# Reading a minibinder's interface with HypA

An arginine projects from a helix of the target, offering a binder both a positive charge to pair with and a long side chain to lie against. The target is the hydrogenase maturation factor HypA from Actinomycetota, and its partner here is a minibinder of 79 residues.

Target sequence: MHELGLLRSVAEAVDTAAARAGAAGVQAVGLRVGTLSGVTPEALVGAWPIAVAGTAVAGARLELEVVPATVWCPACGSDQPIDEFFALTCPVCGTPTGTLTHGREFEVTWADLDLPGTTDAVTTDGEAERAAGDEAERAGAGRDPGPQ

Starting binder: NLAIVFPDISASLGLSTDYSSQLLAEYDEERDVIILDINFFDKNDNRVAAELIEVPAGTTDEEIRQIHIEKYKEFLASQ

That arginine is Arg20. In the starting design, the binder's Gln22 and Phe41 rest against it, and Asp45 forms a salt bridge with it. The binder's first strand runs along a target strand, with backbone hydrogen bonds from Ala3 to target Leu113 and from Val5 to target Ala111. Binder Ile4 leans on target Trp110, and binder Arg65 pairs with target Glu107. All structures and outcomes here come from prediction, and none from experiment.

## The helix around Arg20

Design 1. What happens with Gln22Trp, in the binder's second strand?

Result: The mutation is predicted to be very harmful. Glutamine fits against target Ala17 and Arg20, whereas with tryptophan the binder cannot be placed reliably. The double ring may be too bulky for this spot on the helix.

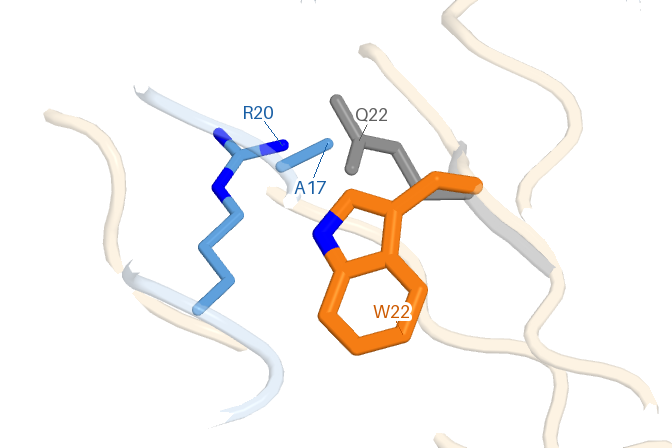
Gln22Trp beside target Ala17 and Arg20, with the old side chain gray, the new one orange and target residues blue. In every panel, a dashed line is a polar contact in that particular model; some don't hold up in repeat predictions, and the text doesn't count them.

Design 2. How does Asp45Ala, in a binder loop, fare?

Result: The calculation disfavors it. Alanine cannot make aspartate's salt bridge with target Arg20, and no dependable complex emerges. The charge pair probably helps to position the binder.

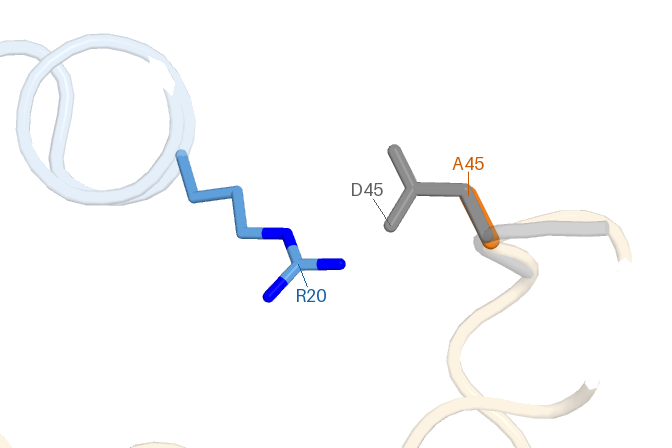
Asp45Ala with target Arg20.

## The paired strand and the neighboring helix

Design 3. What does Asn1Tyr do at the tip of the binder's first strand?

Result: It is predicted to be harmless, with no real gain. Asparagine only brushes target residues Asp112 through Leu115, while tyrosine settles against Leu115 as the binder shifts. The added contact seems to matter little, and Asn1 stays.

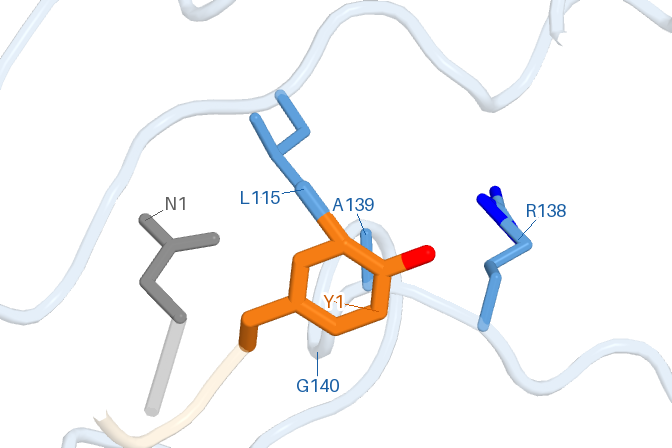
Asn1Tyr with target Leu115, Arg138, Ala139 and Gly140.

Design 4. What follows from Phe41Leu, in the binder's third strand?

Result: This design is strongly disfavored. Phenylalanine lies against target Arg20, but leucine leaves the binder without a convincing placement. Aromatic rings can stack on arginine, so the loss of the flat face may be what counts.

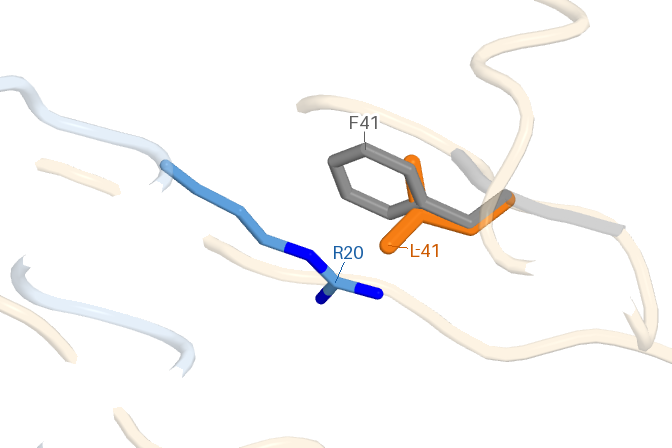
Phe41Leu with target Arg20.

Design 5. Val5Ile lengthens a side chain in the binder's first strand. What is the effect?

Result: The calculation is indifferent. Valine contacts target Ala17 and Leu113 and makes a backbone hydrogen bond with Ala111. Isoleucine, in a shifted complex, merely grazes Thr109. These contacts do not explain the even outcome, and Val5 is kept.

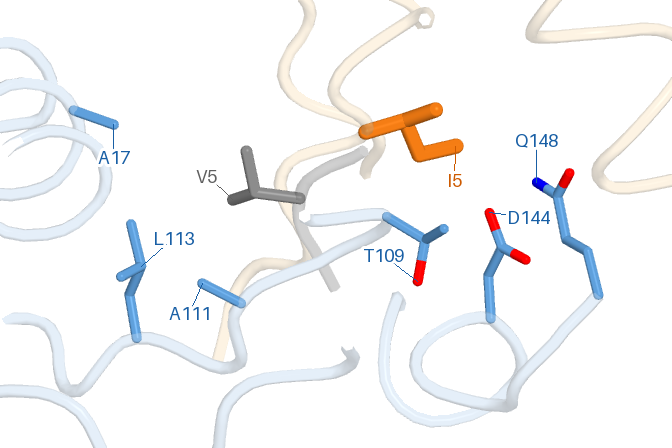
Val5Ile with target residues including Ala17, Thr109, Ala111 and Leu113.

Design 6. How does the binder respond to Gln22Ile?

Result: A large loss is predicted. Glutamine's fit against target Ala17 and Arg20 gives way to an uncertain arrangement. Since tryptophan also does badly, the position may need a slender, flexible side chain with a polar end.

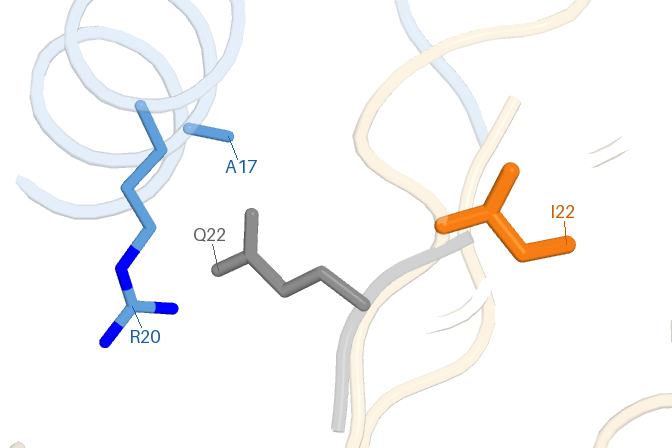
Gln22Ile with target Ala17 and Arg20.

Design 7. What comes of Ala3Ile, in the binder's first strand?

Result: It is predicted to be harmful. Alanine hydrogen-bonds through its backbone to target Leu113 and nestles against Leu115. With isoleucine there is no trustworthy complex, perhaps because the branched side chain crowds the strand pairing.

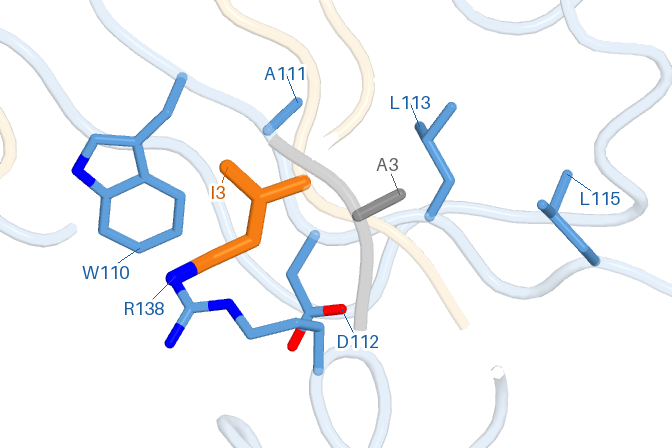
Ala3Ile with target residues including Trp110, Asp112, Leu113 and Leu115.

## The charged sites at Glu107 and Arg20

Design 8. What does Arg65Ser do in the binder's second helix?

Result: The mutation is predicted to be harmless. Arginine's salt bridge with target Glu107 disappears, serine finds no lasting partner, and the binder shifts. That bridge appears dispensable, but with nothing gained the mutation is not carried forward.

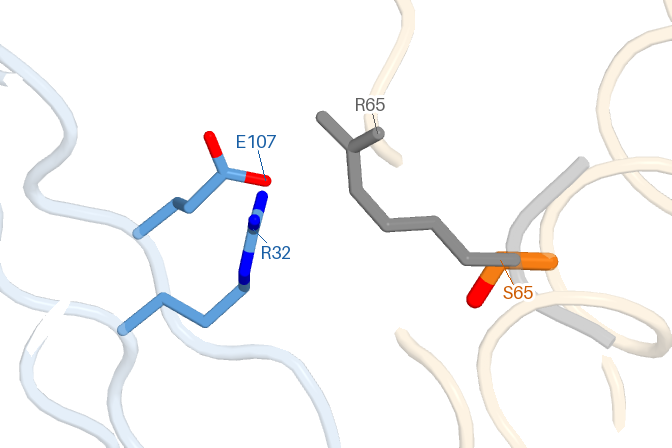
Arg65Ser with target Arg32 and Glu107.

Design 9. How does Phe41Pro affect the binder?

Result: The calculation disfavors it heavily. The ring that rests on target Arg20 is gone, and the binder's position becomes uncertain. As with leucine, losing the aromatic face may be enough, though proline also lacks a backbone NH and could distort the strand.

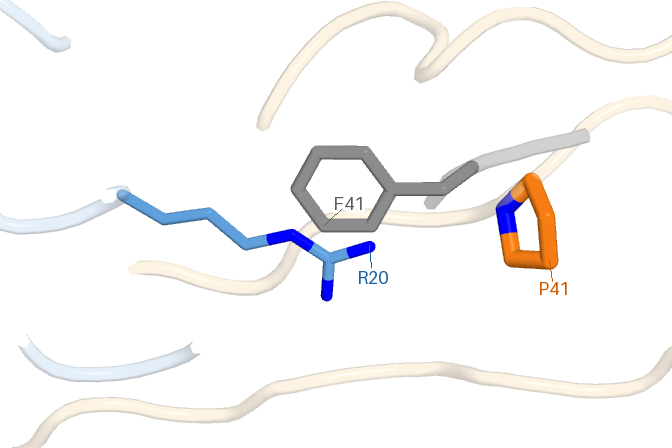
Phe41Pro with target Arg20.

Design 10. Arg65Asp reverses a charge on the binder. What happens?

Result: This mutation is predicted to be harmful. Where arginine pairs with target Glu107, aspartate yields no reliable arrangement. Serine is tolerated, so the missing bridge is an unlikely cause; repulsion between aspartate and Glu107 is more plausible.

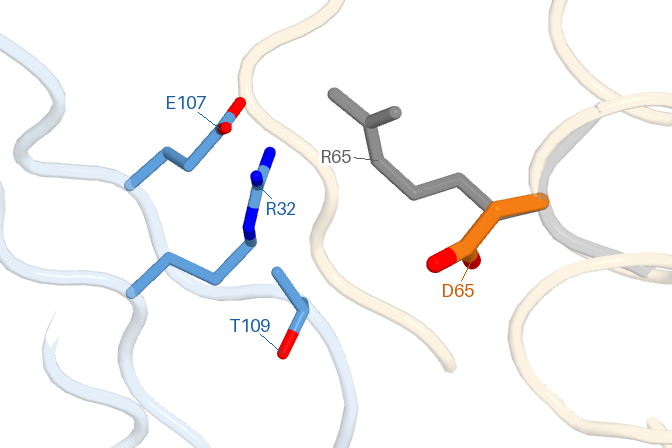
Arg65Asp with target Arg32, Glu107 and Thr109.

## The margins of the interface

Design 11. What is the effect of Phe6Thr, in the binder's first strand?

Result: It is neither favored nor disfavored. Phenylalanine only skims target Thr109 and Trp110, and threonine keeps no consistent contact. As the binder moves, its Ala3 comes against target Leu113, while its Asp37 and Asp61 form salt bridges with target Arg138 and Arg143, respectively. These additions bring no net benefit, so the starting binder remains the best design so far.

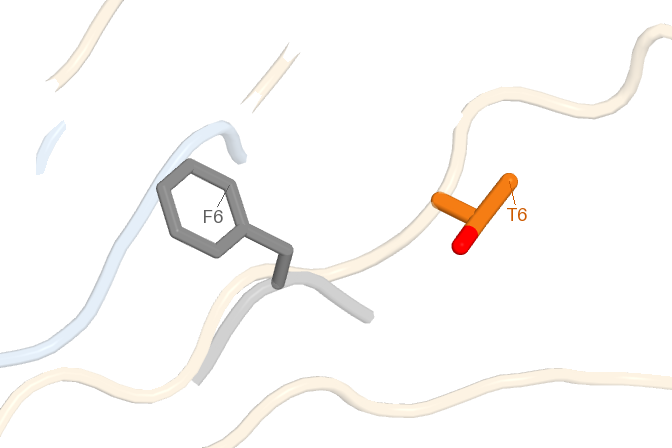
Phe6Thr, with no target residue near enough to be drawn.

Design 12. What does Ala57Pro do in a binder loop?

Result: It is predicted to be helpful and is carried forward. Neither residue holds a steady contact with the target, so contacts offer no explanation, although the binder does shift. Proline restricts the backbone and might steady the loop.

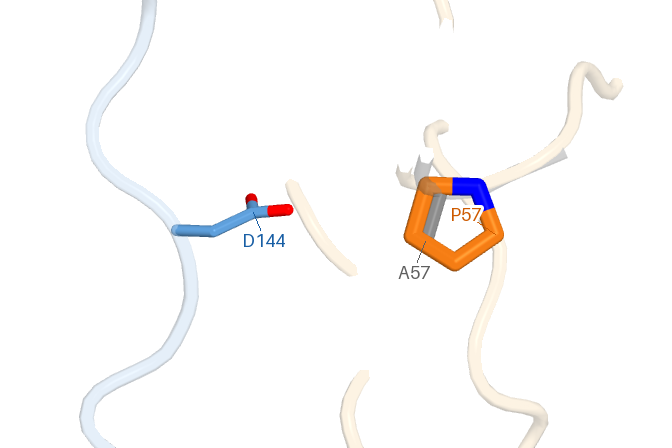
Ala57Pro with target Asp144.

Design 13. With Pro57 in place, how does Leu2Lys fare in the binder's first strand?

Result: The calculation favors it, and it joins the best design so far. Leucine lightly touches target Gln27 and Asp112, and lysine is just as loosely engaged with Asp112, Leu113 and Asp114. The binder shifts, and its Arg65 loses the bridge to target Glu107. A positive charge may suit this acidic stretch, though no firm new contact confirms that.

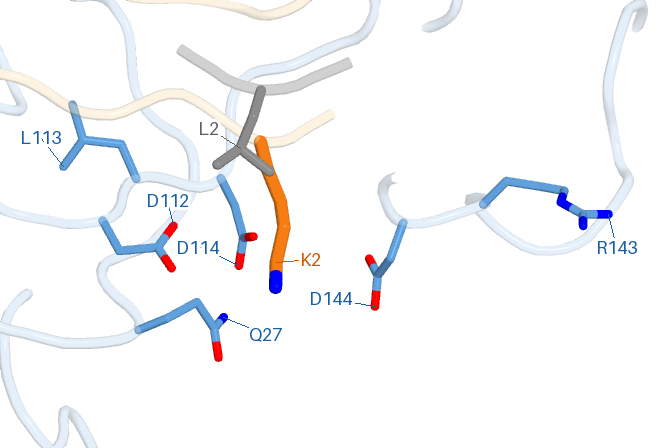
Leu2Lys with target residues including Gln27, Asp112, Leu113 and Asp114.

## Across from Arg20 and Asp112

Design 14. Phe41Asp puts a negative charge on the binder's third strand. What follows?

Result: It is predicted to be very harmful. Aspartate replaces the ring's packing with a salt bridge to target Arg20, but the binder moves. Its Gln22 no longer rests on Arg20, and its Arg65 approaches the like-charged target Arg32. Together with leucine and proline, this suggests that position 41 needs its ring, for which a charge pair is no substitute.

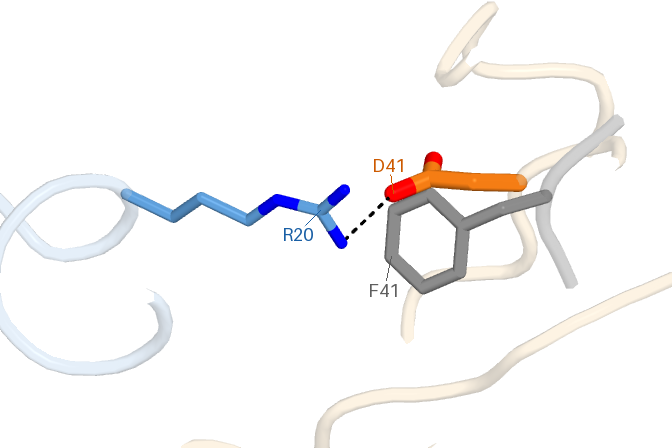
Phe41Asp with target Arg20.

Design 15. What happens with Ile4Arg, in the binder's first strand?

Result: The calculation strongly favors it, and it is kept. In the best design so far, isoleucine sits against target Asp112. After a shift, arginine lies along target Trp110 and forms a salt bridge with Asp112. It probably suits both neighbors, offering a long side chain to the ring and a positive tip to the acid.

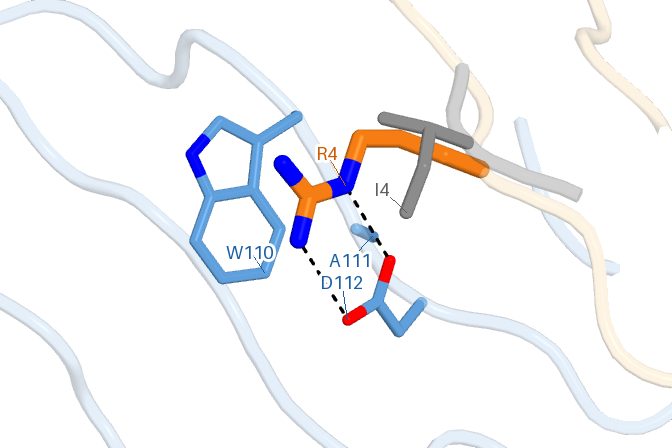
Ile4Arg with target Trp110, Ala111 and Asp112.

Design 16. How does Arg4Glu compare at the same binder position?

Result: The mutation is predicted to be harmful. Glutamate still lies against target Trp110 as the binder shifts, but the salt bridge with Asp112 becomes a meeting of two negative charges. Because the ring contact survives, charge is the likely difference.

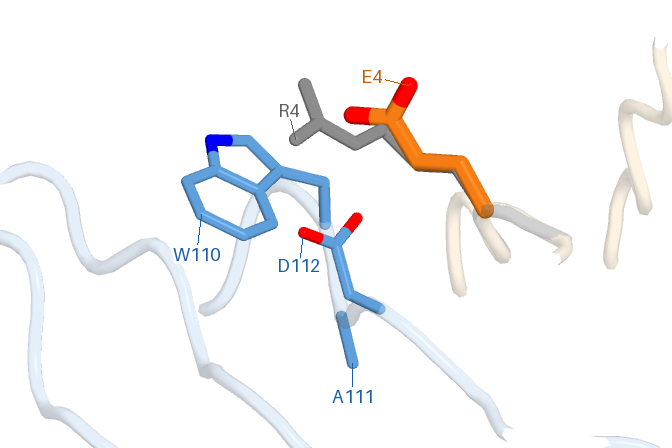
Arg4Glu with target Trp110, Ala111 and Asp112.

## The whole interface

The best design overall is Design 15, which carries Leu2Lys/Ile4Arg/Ala57Pro. The calculation favors it far above the start and predicts its interface with confidence.

Final binder: NKARVFPDISASLGLSTDYSSQLLAEYDEERDVIILDINFFDKNDNRVAAELIEVPPGTTDEEIRQIHIEKYKEFLASQ

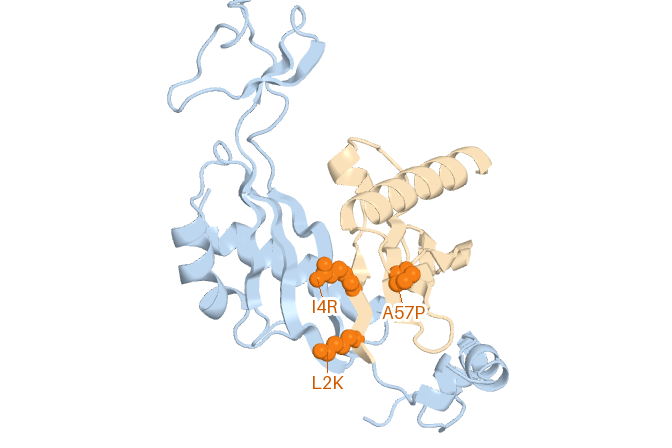
The final complex, with the target pale blue, the binder pale orange and the Leu2Lys/Ile4Arg/Ala57Pro side chains as orange spheres.

The predictions favor a binder that pairs with the target's strand. Binder Asn1, Ala3 and Val5 make backbone hydrogen bonds with target Leu115, Leu113 and Ala111, respectively, while binder Phe6 and Pro7 rest on target Trp110 and Val108. Position 3 does better small, and position 5 accepts valine or isoleucine. Position 4 does best with arginine, which reaches both Trp110 and Asp112. Lysine at 2 and proline at 57 are also favored, for less certain reasons.

On the helix, the predictions favor surrounding target Arg20 with an aromatic ring at binder position 41, an acid at 45 and glutamine at 22, which also hydrogen-bonds to the backbone of target Ala17. Binder Ser20 adds a hydrogen bond to Arg20, Leu24 contacts target Ala21, and Arg47 pairs with target Glu135, though these positions are untested.

The changes to avoid, by these predictions, are removing the ring at 41 or the acid at 45, putting bulky hydrophobic side chains at 3 or 22, and placing a negative charge at 4 or 65, across from the target's own acids.